The starting nanobody sat against the ABC transporter domain of PotA, the spermidine/putrescine import ATP-binding protein of Pseudomonas aeruginosa, using mainly CDR3 and one face of its framework. All structures and outcomes here were predicted by a model, not measured.

Target sequence: LEIRNVTRRFGDFTAVDNVSLTINTGEFFTLLGPSGCGKTTLLRMLAGFDQPDSGEIRLNGQDLAGVEPEKRPVHTVFQSYALFPHMSVAQNIAFPLKMAGVAKSEIDARVEQALKDVRLADKGGRMPTQLSGGQRQRVAIARALVNRPRLLLLDEPLSALDAKLREEMQIELINLQKDVGITFVYVTHDQGEALALSHRIAVMNQGRVEQLDAPETIYSFPRSRFVADFI

Starting nanobody, numbered sequentially rather than by an antibody scheme: QVQLQESGGGLVQAGGSLRLSCAASGTIYSLAYSGWYRQAPGKEREFVATIERNGKIKYADSVKGRFTISRDNAKNTVYLQMNSLKPEDTAVYYCAVVFPGDLTNIYWGQGTQVTVSS

Modelled complex:
Amino acid sequence: LEIRNVTRRFGDFTAVDNVSLTINTGEFFTLLGPSGCGKTTLLRMLAGFDQPDSGEIRLNGQDLAGVEPEKRPVHTVFQSYALFPHMSVAQNIAFPLKMAGVAKSEIDARVEQALKDVRLADKGGRMPTQLSGGQRQRVAIARALVNRPRLLLLDEPLSALDAKLREEMQIELINLQKDVGITFVYVTHDQGEALALSHRIAVMNQGRVEQLDAPETIYSFPRSRFVADFI
Amino acid sequence: QVQLQESGGGLVQAGGSLRLSCAASGTIYSLAYSGWYRQAPGKEREFVATIERNGKIKYADSVKGRFTISRDNAKNTVYLQMNSLKPEDTAVYYCAVVFPGDLTNIYWGQGTQVTVSS
Repeated sequence: LEIRNVTRRFGDFTAVDNVSLTINTGEFFTLLGPSGCGKTTLLRMLAGFDQPDSGEIRLNGQDLAGVEPEKRPVHTVFQSYALFPHMSVAQNIAFPLKMAGVAKSEIDARVEQALKDVRLADKGGRMPTQLSGGQRQRVAIARALVNRPRLLLLDEPLSALDAKLREEMQIELINLQKDVGITFVYVTHDQGEALALSHRIAVMNQGRVEQLDAPETIYSFPRSRFVADFI
Repeated sequence: QVQLQESGGGLVQAGGSLRLSCAASGTIYSLAYSGWYRQAPGKEREFVATIERNGKIKYADSVKGRFTISRDNAKNTVYLQMNSLKPEDTAVYYCAVVFPGDLTNIYWGQGTQVTVSS
């Protein structure tokens, strides 16, 4: 995934200001910054819900310009890991394929594989009330992965959880990314999440990247006063 | 940013009627799937009624014949007409929607209280 000199303006406000980033395949990559720093705007442009005013976004060498959100190999998890309570685990994972009109036999095969990918292979018949919070999280992720995206975008997915549950879900999310091996782009304002979860962190401020490094380097060798104060 | 606004809840006597509305804003996409769910105090959220883009409708057994789901695609609004209300229908009612451009995410409303007195 390559973000090349991307700018996004809303009137006189520049939400993303000439940002360039390269995100590696299989990486847990985090956009970290305060509210209004541009991280959510950048994520929306990756998903196709917004378009850059200038610059380009390329995935595996393919320019995403003009590619509708539903055609991109990119899926987003925005909120809590809510499941349809009247659908089984398998039915919840199958839902996006069913709405897209995929044949029943192909749906069953893809759901089976998605369950294996999130280590819930024997749980497809369970109802959401029979699952732990971590298992519900894995089902929601499997639903986002069932169409085999090249990227999973997570927009502050833990922000609605209390601190105790948040820490538990961080561990689950780390393990899940390792198990599925798909590139994650994680957006948060919480430095603890970023330091715990990420292979690399881009610290953003006022629409720009202040520093991009591994968590230990960000913590030990901040490149600016802003990064030092924010961390 | 997608926003859902539920309305139409309130207090009603048993046997009465209410009509709930859920309007989706902040998007140009029509509704691919929408429905109503409810949660009584101390209970899990349960299915009430759903309507798919193709018009396929499902109801929970407990509300069949009393509740009717409908939609207005021009307004991106889904409705729940609730007739012959019972005290057992008392709950917070939530709207849930899915958009064609974002089939993996379920958008939930904040909920509207329905209270049915005997």

CDR3 lay across a largely hydrophobic target surface that included Phe78, Leu83, Phe84, Phe95, Pro96 and Met99, with hydrogen bonds to target Thr76 and Arg143. Tyr33 of CDR1 shared that surface, while framework Tyr37 and Phe47 gathered around target His86.

Round 1 introduced p.Thr104Ile in CDR3, where threonine touched target His75, Pro96 and Ala144 and made a backbone hydrogen bond to Arg143. By the model, the variant was more likely to bind, and it became the parent sequence. Isoleucine kept those interactions and added packing against target Thr76, Val77 and Arg143, probably filling the site better while preserving threonine's β-branched shape.

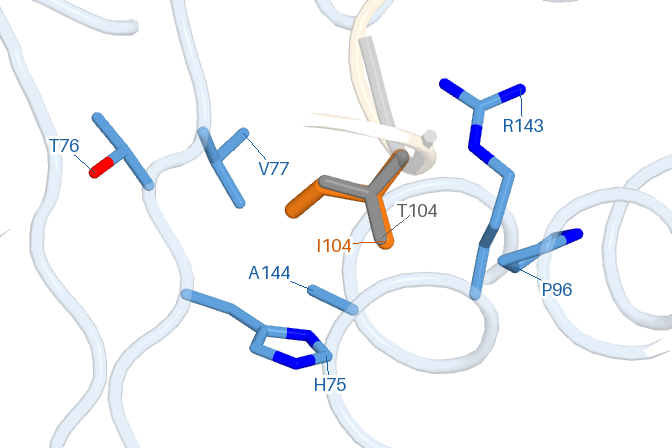
The p.Thr104Ile mutation, old side chain gray and new orange, with target His75, Pro96, Arg143 and Ala144 among the residues in blue. Dashes in these pictures mark polar contacts in a single prediction; the text counts only contacts that most of the models share.

Round 2 tried p.Ser30Gly + p.Tyr107Trp. Ser30 in CDR1 had no lasting contact, and Tyr107 in CDR3 only grazed target Phe78. The model rated the pair more likely to bind, and both were carried forward. Gly30 stayed clear of the target, whereas Trp107 rested against Phe78. The broader indole ring was a plausible cause, though neither mutation was tested alone.

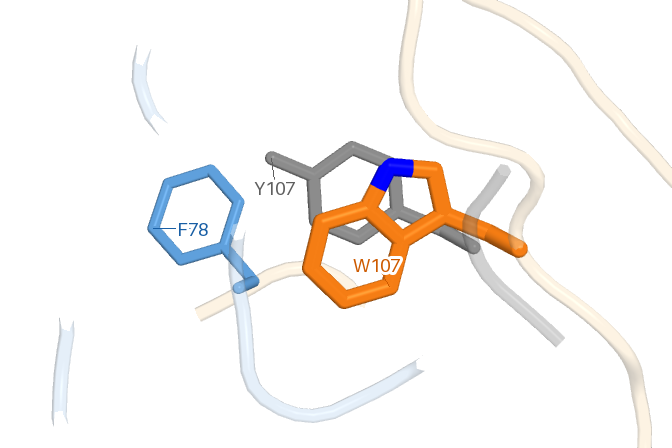
The p.Tyr107Trp mutation beside target Phe78.

In round 3 came p.Tyr33Lys + p.Gly101Glu + p.Leu103Arg. Tyr33 had lain against target Phe84, Phe95 and Met99; in CDR3, Gly101 brushed target Glu70 and Leu103 covered target Pro96 and Met99. Binding became far less likely in the prediction, and no reliable pose emerged. Two positive charges on a greasy surface, or an acid beside target Glu70, could have been responsible.

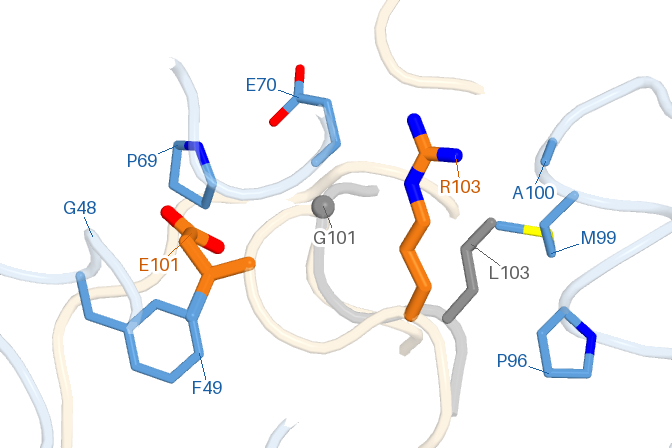
The p.Leu103Arg and p.Gly101Glu mutations with target Glu70, Pro96 and Met99.

Round 4 made p.Ile104Leu, replacing the isoleucine that sat among target His75, Pro96 and Ala144 and bonded through the backbone to Arg143. This variant was far less likely to bind, by the model, so isoleucine stayed. Leucine kept similar neighbours and binder Asp102 picked up target Phe49, but the hydrogen bond disappeared. Since threonine and isoleucine both supported that bond, β-branching may have held the backbone in the necessary shape.

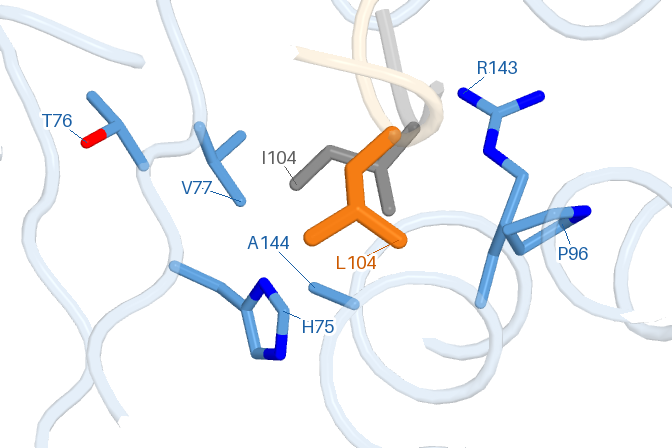
The p.Ile104Leu mutation among target His75, Pro96, Arg143 and Ala144.

Round 5 combined p.Tyr33Glu + p.Val98Leu + p.Ile106His. Tyr33 and CDR3's Val98 both leaned on target Phe95, while Ile106, further along CDR3, contacted target Ala82, Leu83, Phe84 and Arg143. The model judged the combination far less likely to bind and could not place it with confidence. Polar groups at 33 and 106 probably suited these apolar neighbours poorly, and leucine may have crowded position 98.

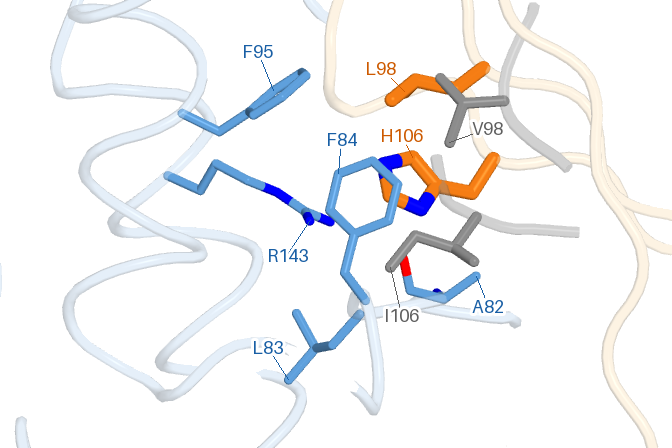
The p.Ile106His and p.Val98Leu mutations with target Leu83, Phe84, Phe95 and Arg143.

Round 6 paired p.Tyr33Asn + p.Asp102Ile, changing the tyrosine on target Phe84, Phe95 and Met99 and a CDR3 aspartate that skimmed target Thr76 and Phe78. Predicted binding was far less likely, with no dependable pose. Asparagine could hardly replace an aromatic ring's packing, although a contribution from Ile102 could not be excluded.

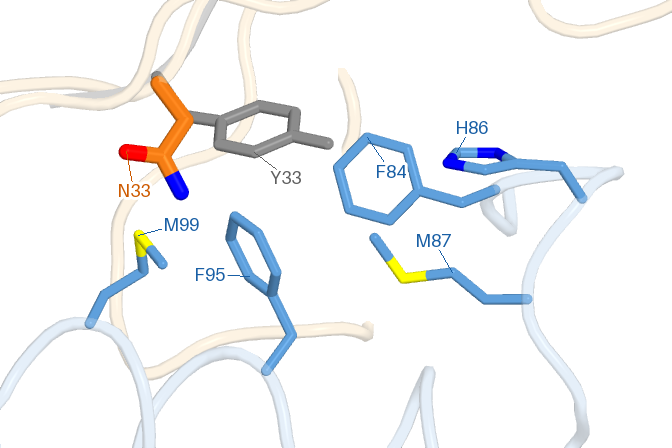
The p.Tyr33Asn mutation, laid onto the earlier design's pose, with target Phe84, Phe95 and Met99.

Round 7 tested p.Ile28Thr at a CDR1 position without persistent target contact. The model found it about as likely to bind as the parent sequence, which was retained. Threonine did not engage the target either, presumably explaining the indifference.

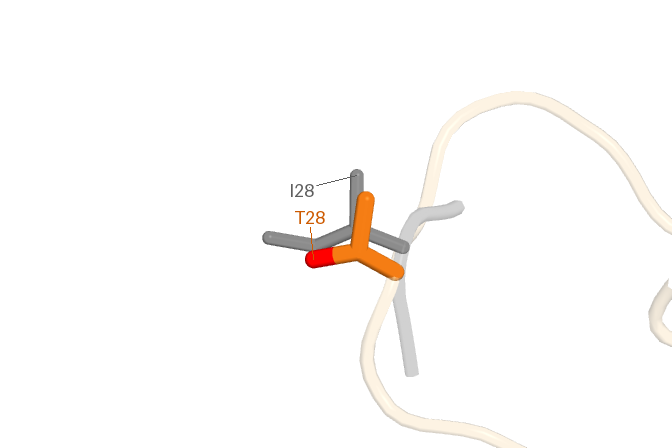
The p.Ile28Thr mutation, with no target residue near enough to draw.

Round 8 brought p.Ile28Thr + p.Pro100Val + p.Gly101Pro. Neither Ile28 nor CDR3's Pro100 held a contact, and Gly101 just reached target Glu70. The resulting design was more likely to bind, by the model, and became the parent sequence. Pro101 now pressed against target Glu70, and binder Tyr29 gained target Phe49, while Thr28 and Val100 remained unengaged. As p.Ile28Thr alone had changed little, shifting the proline along CDR3 probably set the loop more favourably, though those two mutations were not separated.

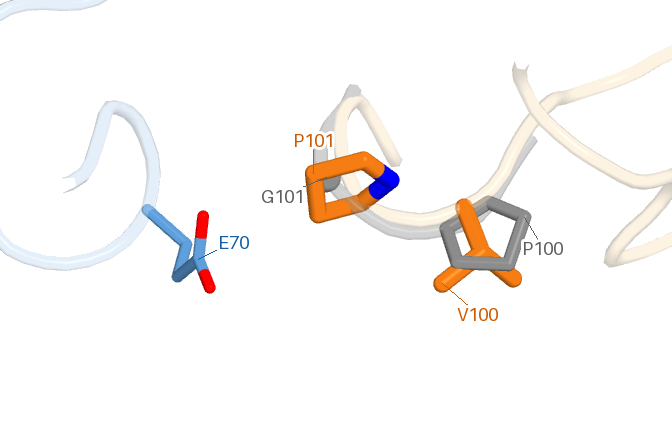
The p.Gly101Pro and p.Pro100Val mutations with target Glu70.

Round 9 applied p.Tyr29Phe + p.Glu52Ile + p.Asn105Asp. Tyr29 lay on target Phe49, and Glu52 in CDR2 brushed target Met99. Asn105 in CDR3 rested on target Phe78 and hydrogen-bonded to the backbone of Thr76 and Phe78. The variant came out far less likely to bind, and the model found no convincing placement. Aspartate lacks asparagine's amide donor, making it a reasonable suspect among the three.

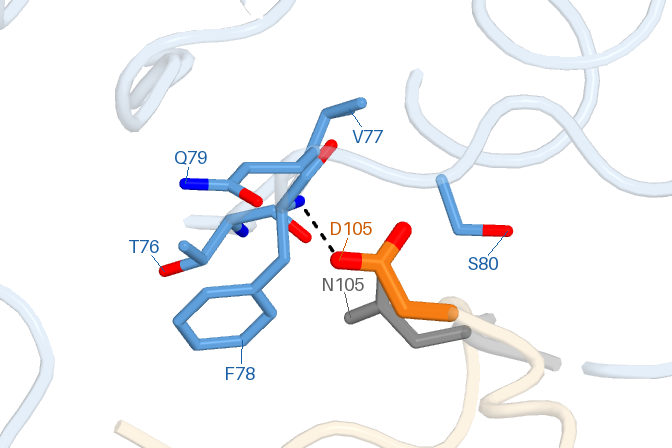
The p.Asn105Asp mutation alongside target Thr76, Val77 and Phe78.

In round 10, p.Tyr29His + p.Val98Phe altered the residues touching target Phe49 and Phe95, respectively. By the model, binding was far less likely, and the pose was too uncertain to interpret. Phenylalanine may have been too bulky for valine's place, or histidine a poorer partner for target Phe49.

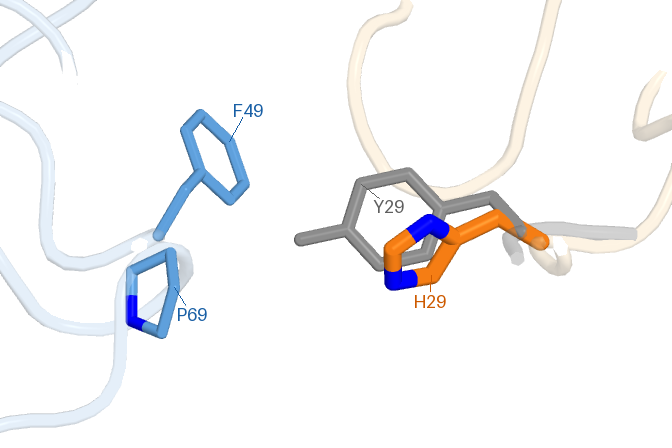
The p.Tyr29His mutation, laid onto the earlier design's pose, with target Phe49 and Pro69.

Round 11 introduced p.Leu103Asn, where leucine covered target Pro96, Met99 and Ala100. This left the nanobody less likely to bind in the model, and leucine was kept. Asparagine made only glancing contact with target Phe95 and Pro96, suggesting that a shorter, polar side chain could not cover this hydrophobic patch.

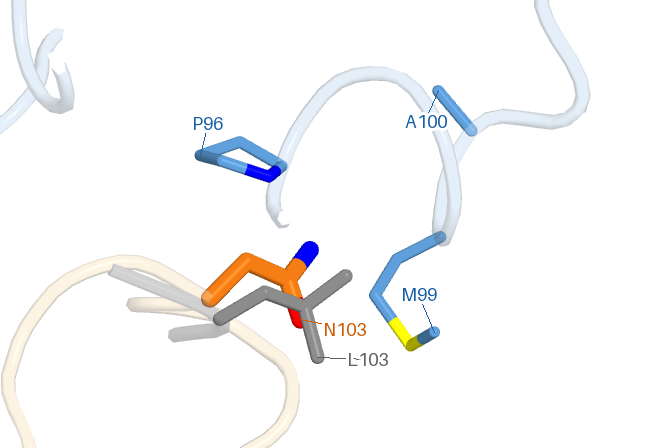
The p.Leu103Asn mutation facing target Pro96, Met99 and Ala100.

Round 12 tried p.Val98Pro + p.Asp102Leu + p.Ile106Tyr. Val98 had touched target Phe95, Asp102 had grazed target Phe78, and Ile106 had nestled among target Ala82, Leu83, Phe84 and Arg143. The model made this design far less likely to bind and gave no trustworthy pose. Proline might have distorted the base of CDR3, or tyrosine overfilled isoleucine's site.

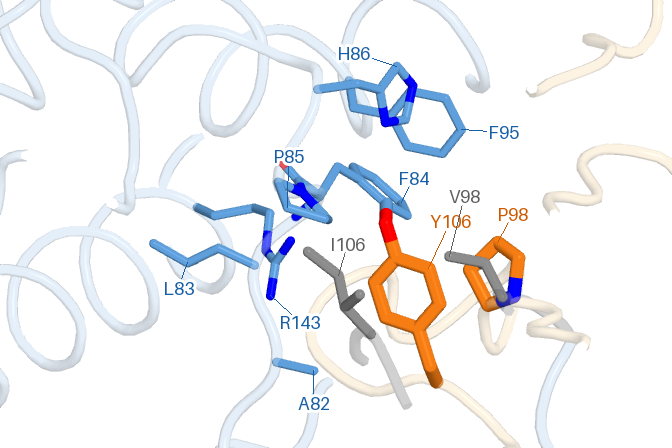
The p.Ile106Tyr and p.Val98Pro mutations with target Ala82, Leu83, Phe84, Phe95 and Arg143.

Round 13 combined p.Glu52Arg + p.Val98Ser + p.Asn105Tyr. The old residues had, respectively, skimmed target Met99, leaned on Phe95, and bonded to the backbone of Thr76 and Phe78. Binding was predicted to be far less likely. Without a credible pose the cause remained open, but serine offered less apolar surface and tyrosine probably could not reproduce the amide's bonds.

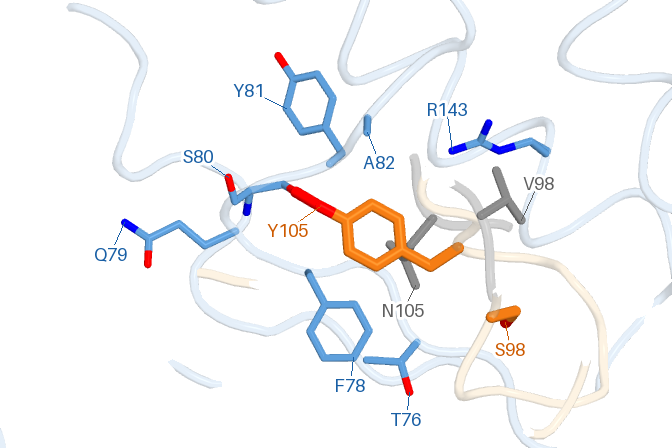
The p.Asn105Tyr and p.Val98Ser mutations with target Thr76, Phe78 and Arg143.

Round 14 made p.Asp102Asn + p.Asn105Asp, exchanging an acid that lightly touched target Phe78 and the amide that bonded to the target backbone. The swap was far less likely to bind, by the model, and the parent sequence stood. Asp105 still lay against target Phe78 but lost its hydrogen bonds, while Asn102 only brushed target Phe49, Glu70 and Thr76. Binder Glu44 left target Thr129, and binder Trp108 replaced Ile106 against target Ala82. The missing amide donor at 105 seemed the likeliest cause, consistent with round 9, though it was never isolated.

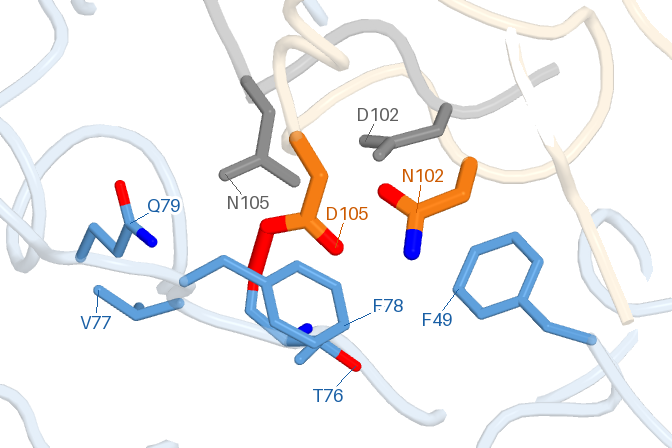
The p.Asn105Asp and p.Asp102Asn mutations with target Phe49, Thr76 and Phe78.

The best design came from round 8 and carried p.Ile28Thr + p.Ser30Gly + p.Pro100Val + p.Gly101Pro + p.Thr104Ile + p.Tyr107Trp. By the model, it was far more likely to bind than the starting nanobody, with moderate confidence in its interface.

Final sequence: QVQLQESGGGLVQAGGSLRLSCAASGTTYGLAYSGWYRQAPGKEREFVATIERNGKIKYADSVKGRFTISRDNAKNTVYLQMNSLKPEDTAVYYCAVVFVPDLINIWWGQGTQVTVSS

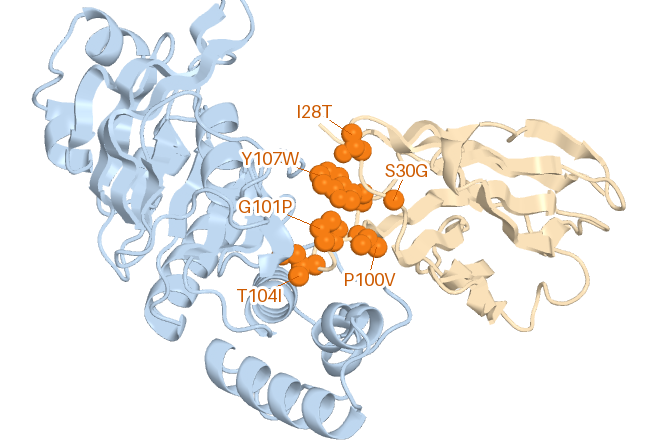
The whole final complex, target pale blue and nanobody pale orange, with side chains that differ from the start as orange spheres.

Against this target, the predictions favoured a hydrophobic CDR3 secured by hydrogen bonds involving the backbone. Single mutations gave the clearest evidence: β-branched isoleucine suited 104, and leucine suited 103, over target Pro96 and Met99. Combined mutations suggested an amide at 105 for the target backbone, compact aliphatic residues at 98 and 106, and tyrosine at 33 for target Phe84 and Phe95. Proline at 101 and tryptophan at 107 accompanied gains, while framework Tyr37 and Phe47 kept their contacts but went untested. The predictions argued against charged or polar residues on the hydrophobic patch, aspartate at 105, and even so modest a change as leucine at 104.